The target is an NAD-dependent epimerase/dehydratase domain-containing protein from leotiomyceta.

Target sequence: MANDLIFITGATGHIGFKTLVVALQHGYSVRAAVRSESKKEQILSAPSIKSLNPGHKLTFVIVPDLTAKGAYDQATKDAAYVIHLASPIVLKGEIRPEDFQRALIGPAISGTLNILQAAAKESSIKRVVITSSISAIIPVEYFFELEAPEGIVFDHTSRPASAPNTYPSDFYAYNASKIAALKATHAFVQDNKPRFEVTNILPSFVIGRNELVSELKDITIGTNVAALSPILGNKSVTPIIGASVHLDDISLMHVKALDPKVPAGDYIGNSDDYAGTVWQNATRIVAENFPKAVANGIFPNDGTSPTRRLRLNVSKTEDIMGFKFLSYEEQVKSVVAHYLELRGEKAE

Starting minibinder: SERERREMLEAFLFDFQMAQLMNFTDDLADDPDDARRRFEILTRAYQEKAVRLLRRRGLYTPALEREIYRRFGEANRRFLRENVR

Structure prediction before any mutation:
């Protein structure tokens, strides 16, 4: 456990950097796959990495093309664990509209199989943890179009019906790719019976301070904008599913999944129980916790953000991993405090 | 009404711009060809959704559909220019 080597992909991503930090804090050694020397330097210059001063416990491998066959074969050597957060789907050539879903599904499957096949070649690997998504378990109509009926609760065992080939593939191609990748992972385990355990982490919208964001113009890139949008005065009429998870919690889940006491399987990361996230509450949370920022005009705090209700049961995660998810309020406070910091303001 | 159509167009464009932000990743910033291809998919999905919603509300016109495709296309090109290295 302690000092065991974790191979991590996606280490500069929204979830990946915090996962790397948490892994080091738990005493693991980390080998991080990065695309370039500049990404390596970005990680090394982060305040939390400087503070940890990990020395030889943090090493890097440059993998410029994560989609290349065999890309992970050398990178996984001698690792005890893999945490695969990268989603390396590269679209090639001109793609006609009717081909979009098919164009994403193949690369999604092969991208997932690449890491599993590399891990199968290394006898030292005990566990592989893969970042999936709740989009792999929610029917696309309830994700994008309709509120699910009141009595419908999704959990880690939920699977959407296969979309027919005539379904509007362009709009739902991301969800289709996540569905296909999760199925391919489960099929790999069943068909190959690898010596390692496989766990999938299924996040909802991930909200929280991303330490690698160092400029204010970048803070709204990624899923944090779902919380920031109404605070910044944006008025939306299109509901977003009401499901979010704190960046710190989802990162902790990836590391806890390595513990042999945590059974392999699928784990949903989502806060606020069955009530879920109500995106509009961000403006109330900001008014209550940062009243000076509102009074001084830093935040207009007058936007709208409608919520499509979605009920998820995460009791498996909380019971087995032994923690309670931080609320949407904590998620908002995390990203808003970071916004104010980058702006040079006090968090009040 | 024409005012209603204009308000819906602006709301749909804004929701598309939110989707651009939510779907953009650091890896795409370094890969302009992949970013362009993925955001073409996203743009088309939102164009089609906007037209479908206008039809459901009885607000569809061919002119409005052309404007949706034009404006969402312009927003896509601007977003990529601003965010892809």
């Amino acid at each position: 456990m302690a000092n065991d080597l974790i191979f991590i992909t996606g280490a500069t991503g929204h979830i990946g950097f915090k996962t790397l930090v948490v892994a080091l804090q738990h005493g693991y050694s980390v080998r991080a796959a990065v695309r370039s020397e500049s990404k390596k330097e970005q990680i090394l210059s982060a305040p939390s990495i400087k503070s940890l001063n990990p020395g030889h416990k943090l090493t890097f491998v440059i993998v410029p093309d994560l989609t290349a066959k065999g890309a992970y074969d050398q990178a996984t050597k001698d690792a005890a664990y893999v945490i695969h957060l990268a989603s390396p789907i590269v679209l090639k050539g001109e793609i006609r509209p009717e081909d979009f879903q098919r164009a994403l599904i193949g690369p999604a499957i092969s991208g997932t199989l690449n890491i599993l096949q590399a891990a199968a070649k290394e006898s030292s690997i005990k566990r592989v943890v893969i970042t999936s998504s709740i989009s792999a378990i929610i029917p696309v109509e309830y994700f994008f179009e309709l509120e699910a009926p009141e009595g419908i609760v999704f959990d880690h065992t939920s699977r959407p019906a296969s979309a027919p080939n005539t379904y509007p593939s362009d709009f739902y191609a991301y969800n289709a790719s996540k569905i296909a990748a999760l199925k391919a992972t489960h099929a790999f385990v069943q068909d190959n019976k690898p010596r390692f355990e496989v766990t999938n982490i299924l996040p909802s919208f991930v909200i929280g301070r991303n330490e690698l964001v160092s400029e204010l113009k970048d803070i709204t890139i990624g899923t944090n904008v779902a919380a920031l949008s109404p605070i910044l005065g944006n008025k939306s009429v299109t509901p977003i599913i009401g499901a979010s998870v704190h960046l710190d919690d989802i990162s902790l889940m990836h590391v806890k999944a390595l513990d042999p006491k945590v059974p392999a399987g699928d784990y949903i990361g989502n806060s606020d129980d069955y009530a879920g996230t109500v995106w509009q509450n961000a403006t109330r949370i900001v008014a209550e916790n940062f009243p000076k920022a509102v009074a001084n005009g830093i935040f207009p705090n007058d936007g709208t953000s409608p919520t499509r209700r979605l009920r998820l049961n995460v009791s498996k995660t909380e019971d087995i991993m032994g923690f309670k998810f931080l609320s949407y309020e904590e998620q908002v406070k995390s990203v808003v405090a970071h916004y104010l910091e980058l702006r040079g303001e006090k968090a009040e | 009404s024409e005012r209603e159509r204009r308000e819906m167009l602006e709301a749909f464009l804004f929701d598309f711009q939110m989707a651009q932000l939510m779907n953009f990743t650091d890896d795409l910033a370094d890969d302009p060809d992949d970013a362009r291809r993925r955001f073409e998919i996203l743009t088309r999905a939102y164009q089609e959704k906007a037209v479908r919603l206008l039809r459901r509300r009885g607000l569809y016109t061919p002119a409005l559909e052309r404007e949706i495709y034009r404006r969402f296309g312009e927003a896509n090109r601007r977003f990529l220019r601003e965010n892809v290295r």

All structures and binding changes here are a computational model's predictions, not measurements.

Round 1 mutates the binder's Phe14 to Glu and Ala45 to Tyr: a far worse predicted binder. In the parent sequence, Phe14 on helix 1 lies against the target's Asn234 and Lys235, and Ala45 on helix 3 meets target Phe171. The variant cannot be placed reliably, so there are no new contacts to inspect. Charging an aromatic contact site could hurt, as could crowding a spot that held only a methyl group, but the two effects can't be separated.

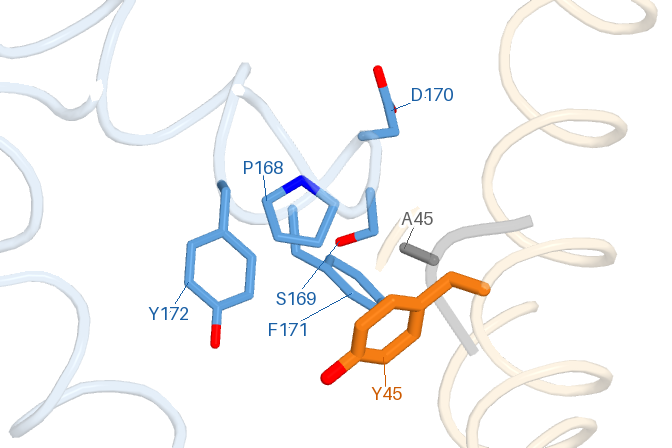
Ala45 to Tyr near target Asp170, Phe171 and Tyr172, with the old side chain gray, the new one orange and target residues blue. Dashes in these pictures mark polar contacts in a single prediction; the description keeps to bonds found in a majority of the models.

Round 2 is Arg38 to Phe, and predicted binding is greatly weakened relative to the parent sequence. Arg38, on helix 3, touches target Ile89 and hydrogen bonds to its backbone. Phe reaches target Ile89, Leu91 and Phe100 but cannot make that bond. The binder also shifts, losing the bond from its Asp15 to the target's Thr238 backbone and the salt bridge from its Arg44 to target Asp170. In this background, those losses seem to outweigh the hydrophobic gain.

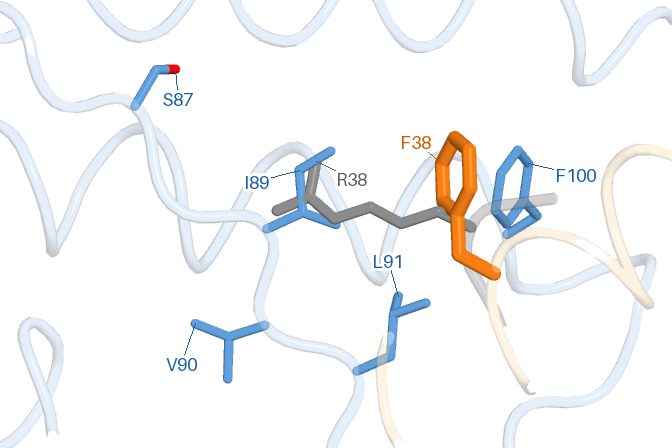
Arg38 to Phe beside target Ile89, Leu91 and Phe100.

In round 3, the Leu21 to Val variant is scored against the parent sequence, and its modelled binding is judged far worse. Leu21, on helix 1, nestles among target Thr220, Ile221 and Val225, while its backbone hydrogen bonds to that of target Gly222. No dependable pose emerges for the variant. Valine is shorter, beta-branched and less comfortable in a helix, so it may neither fill the site nor hold the backbone in position.

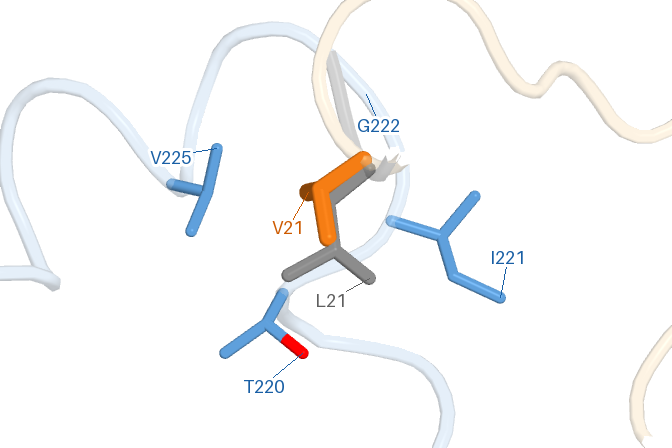
Leu21 to Val, overlaid on the parent's pose, with target Thr220, Ile221, Gly222 and Val225.

Round 4 changes Phe12 to Leu: a better predicted binder. Phe12, on helix 1, has no consistent partner, whereas Leu reaches target Val237. Nearby, the binder's Phe14, Asp15 and Met18 gain packing against target Ser229, Ser236 and Ile240 respectively, although helices 2 and 3 give some up. The smaller side chain may let helix 1 settle more snugly. Leu12 joins the parent sequence.

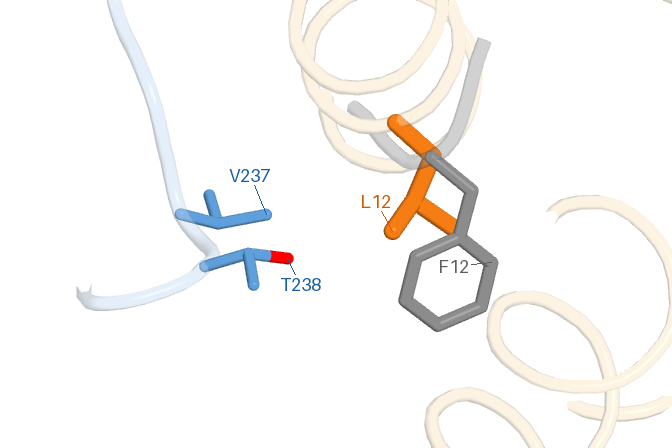
Phe12 to Leu next to target Val237 and Thr238.

For round 5 the mutations are Phe14 to Leu and Leu21 to Val, and the prediction is much weaker binding. Phe14 in the parent now rests against target Ser229, Asn234 and Ser236, and Leu21 still occupies its site by target Ile221 and Val225. With both helix 1 side chains trimmed, the binder's placement is uncertain. Val21 was very damaging alone, so this says little about Leu14.

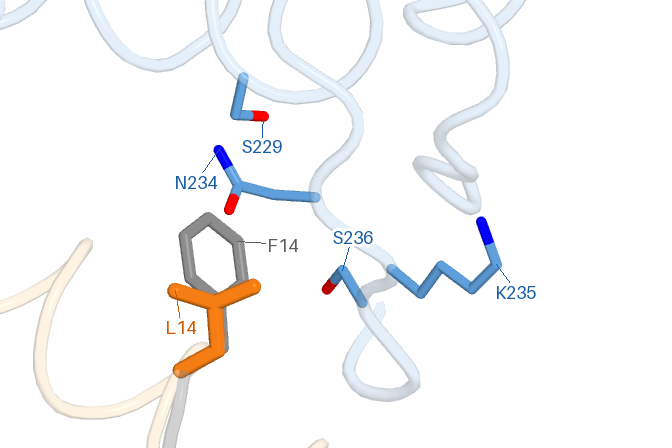
Phe14 to Leu, overlaid on the parent's pose, with target Ser229, Asn234, Lys235 and Ser236.

Round 6 compares a variant carrying Arg38 to Phe and Leu53 to Ile with the parent sequence, and its computed binding comes out better. Phe38 again trades the hydrogen bond to target Ile89 for hydrophobic contact with Ile89, Leu91 and Phe100. Binder position 53, further along helix 3, only grazes the target, at Val237 before and Thr238 after. On helix 2, Asp26 gains target Thr12 and Gly13, and Asp27 leaves target Arg35 for Ala86.

The contrast with round 2 suggests that Phe38 depends on its surroundings. Leu12, Ile53 or both could account for the difference, and no variant separates them. Both new mutations carry forward.

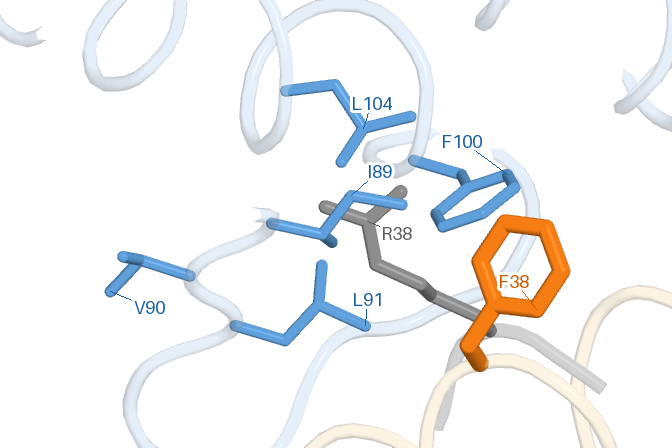
Arg38 to Phe among target Ile89, Leu91, Phe100 and Leu104.

Round 7 takes Ala11 to Thr: a much poorer binder in the prediction. Either residue touches target Ser236 and Val237, but with Thr the neighbors on helix 1 suffer. Met8 and Leu12 lose target Val237, and Asp15 loses its packing against target Ser236. The likely reading is that alanine allows a close approach, while the branched side chain props the helix away from the loop.

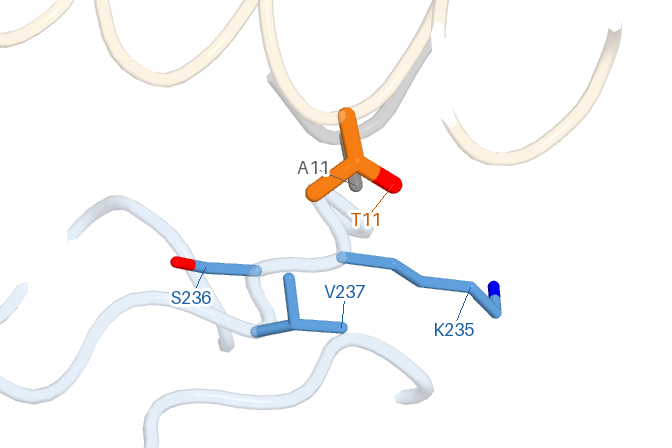
Ala11 to Thr facing target Lys235, Ser236 and Val237.

Round 8 pairs Asp26 to Thr with Glu48 to Met, and modelled binding is sharply weakened. Asp26, on helix 2, hydrogen bonds to target Thr12, touches Gly13 and forms a salt bridge with Lys39. Thr keeps only Thr12, bonding to its backbone. On helix 3, Glu48 just brushes target Pro168, while Met settles against target Pro97. The missing salt bridge is a reasonable suspect, but neither mutation is tested alone.

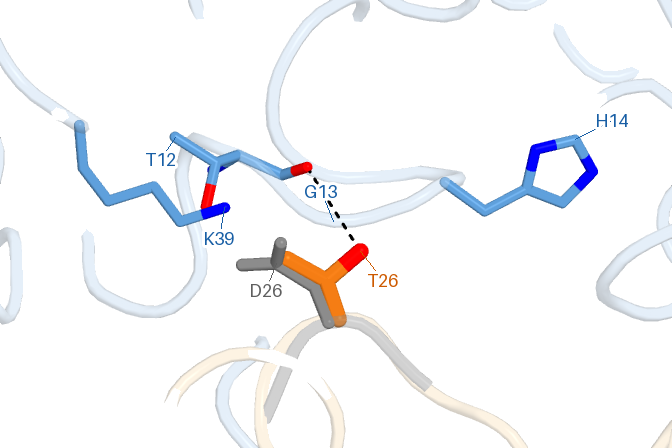
Asp26 to Thr near target Thr12, Gly13 and Lys39.

The Asp15 to Gly variant of round 9 is set against the parent sequence, and its expected binding is far worse. Asp15, on helix 1, hydrogen bonds to target Ser236 and Thr238 and to the backbone of Val237 and Thr238. A carboxylate suits this array of hydroxyl and amide donors. Glycine holds no lasting contact and may also loosen the helix. The pose shifts, and even the binder's Asp27 on helix 2 loses packing against target Ala86 and Ser87.

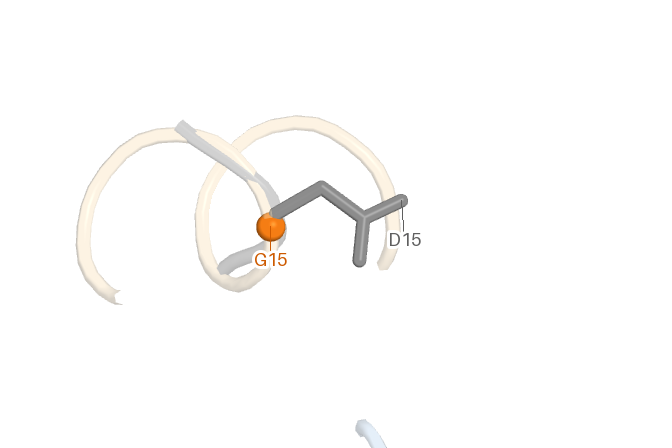
Asp15 to Gly, with the old binder overlaid on the new pose and no target residue close enough to draw.

Round 10 combines Asp15 to His with Asp34 to Val: a far worse binder by computation. The binder adopts a different pose, in which His15 sits against target Phe171 and Tyr172 and hydrogen bonds to the latter. Asp34, on helix 3, only skims target Ile89 through Leu91, and Val finds no stable partner. Together with round 9, this points to the lost Asp15 network, although Val34 may contribute.

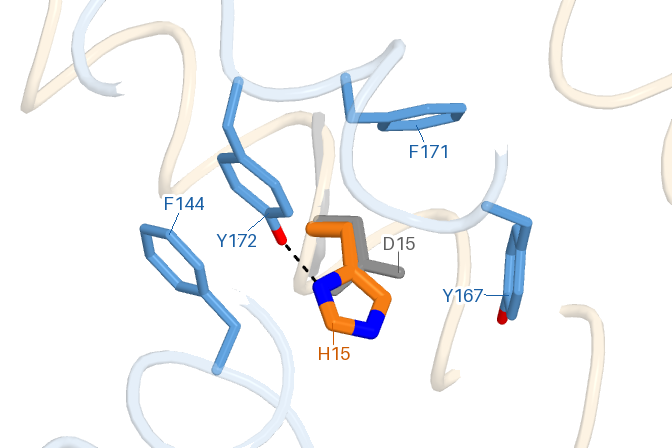
Asp15 to His, with the old binder overlaid on the new pose, near target Phe144, Tyr167, Phe171 and Tyr172.

In round 11 the mutation is Met18 to Arg, and predicted binding is improved over the parent sequence. Met18, on helix 1, leans on target Val225 and Ile240. Arg keeps both and adds hydrogen bonds to target Ser236 and the Thr238 backbone. Its aliphatic stem apparently does methionine's job, while its guanidinium group engages the loop already held by the binder's Asp15. Arg18 is kept.

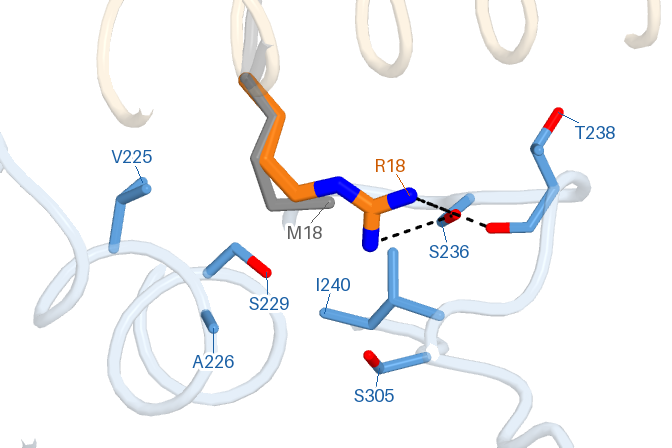
Met18 to Arg among target Val225, Ser236, Thr238 and Ile240.

Round 12 scores the Arg37 to Leu variant against this new parent, and its modelled binding is judged about equivalent. Arg37, on helix 3, touches target Leu91 and hydrogen bonds to its backbone. Leu gives up the bond but contacts both Leu91 and Ile95 of the target. Elsewhere, binder Leu42 replaces Lys49 against target Phe171, and binder Arg18 and Phe38 lose some packing. Gains and losses appear to cancel, and Arg37 stays.

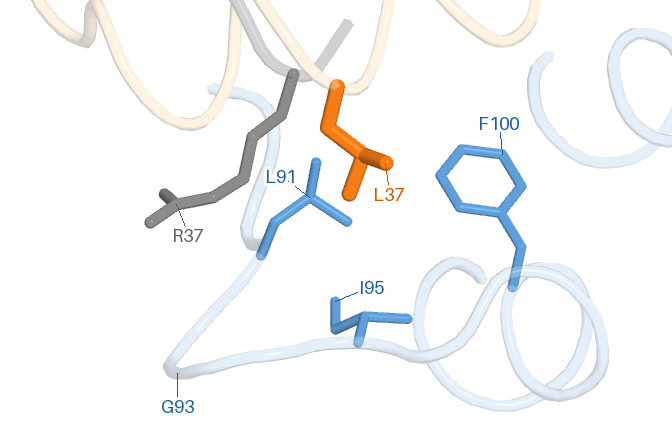
Arg37 to Leu beside target Leu91, Gly93, Ile95 and Phe100.

Round 13 brings Leu12 to Arg and Asp31 to Lys: a much weaker predicted binder. Arg12 exchanges hydrophobic contact with target Val237 for a hydrogen bond to Thr238, and the binder's Met8 and Asp15 also lose interactions with Val237. Asp31, in the loop after helix 2, forms a salt bridge with target Arg35. Lys puts a like charge there, though it does bond to the target's Ile89 backbone. Repulsion, a loosened helix 1 or both could be responsible.

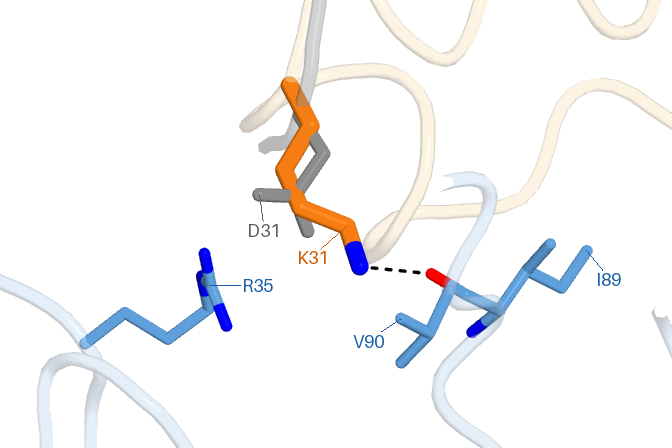
Asp31 to Lys near target Arg35, Ile89 and Val90.

Round 14 has Asp30 to Glu and Lys49 to Phe, and computed binding is essentially unchanged. On helix 2, Glu30 preserves the salt bridge to target Lys39 and the contact with Arg35. On helix 3, Phe49 meets target Phe171, as Lys did, and also reaches Thr238. Each replacement seems to do much the same job as the original, and neither is adopted.

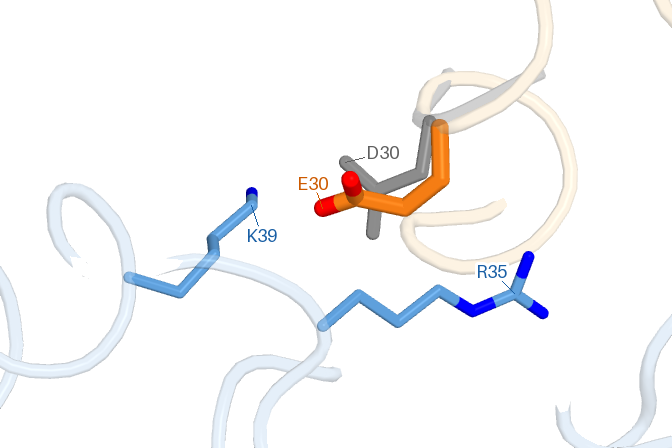
Asp30 to Glu with target Arg35 and Lys39.

When the Asp31 to Ser variant is compared with the parent sequence in round 15, its predicted binding is about the same. The salt bridge to target Arg35 disappears, and Ser makes no persistent contact in its place. That bridge therefore looks dispensable, perhaps because it is exposed to water. Its loss alone is unlikely to explain round 13, which leaves the added positive charge or Arg12 as better suspects. The parent retains Asp31.

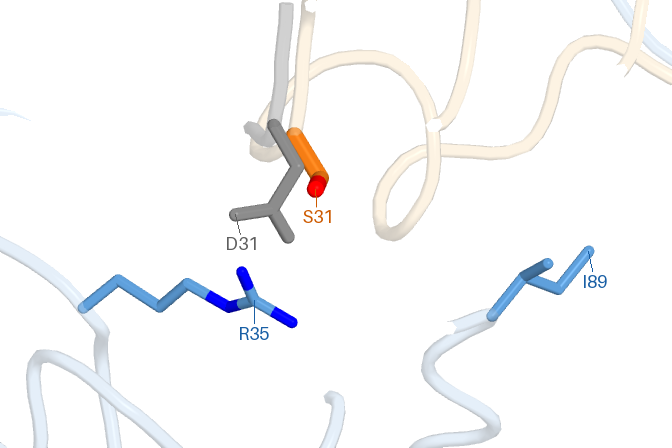
Asp31 to Ser near target Arg35 and Ile89.

Round 16 swaps Tyr46 to His: no real change in expected binding. Both rings lie against target Phe171 from helix 3, so the smaller one appears sufficient. The binder's Arg18 loses touch with target Val225 without an evident cost. Tyr46 remains.

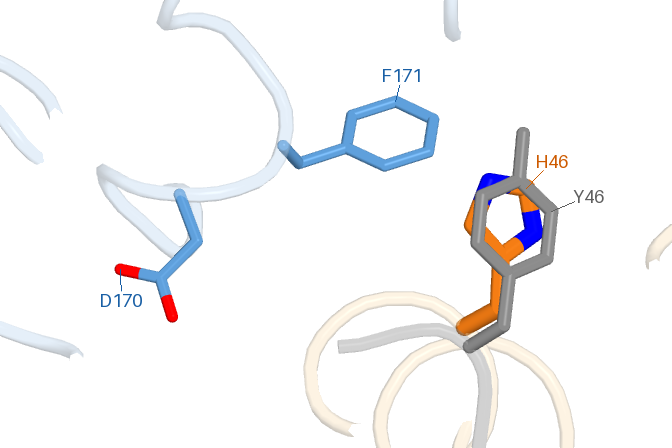
Tyr46 to His beside target Asp170 and Phe171.

The best design overall carries Phe12 to Leu, Met18 to Arg, Arg38 to Phe and Leu53 to Ile. It is predicted to bind far better than the start, with a confidently modelled interface.

Final sequence: SERERREMLEALLFDFQRAQLMNFTDDLADDPDDARRFFEILTRAYQEKAVRILRRRGLYTPALEREIYRRFGEANRRFLRENVR

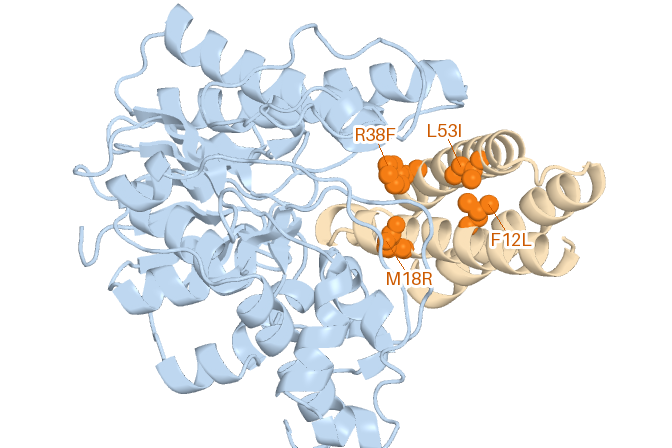
The whole final complex, with the target pale blue, the binder pale orange and side chains that differ from the start as orange spheres.

For this target, the predictions favor a helix 1 fitted closely to the target's stretch from Thr220 to Ile240. On the binder, that means a small Ala at 11, Leu at 12 against target Val237, and Leu at 21 beside target Ile221 and Val225. It also means Asp at 15 and Arg at 18 to hydrogen bond with the loop around target Ser236 and Thr238. Binder Phe14 is prudent to keep, though it is only ever changed alongside another mutation.

On helix 2, the favored designs keep acids at 26 and 30 facing target Lys39, with Asp26 likewise supported only by a double mutant. On helix 3, Phe38 can cover the hydrophobic patch of target Ile89, Leu91 and Phe100, but it is favored here only in the company of Leu12 and Ile53. Binder positions 30, 31, 37, 46 and 49 each accept a substitution with little predicted effect. The predictions argue against beta-branched replacements at 11 or 21, against removing the carboxylate at 15 and, more tentatively, against Arg at 12 or a positive charge beside target Arg35.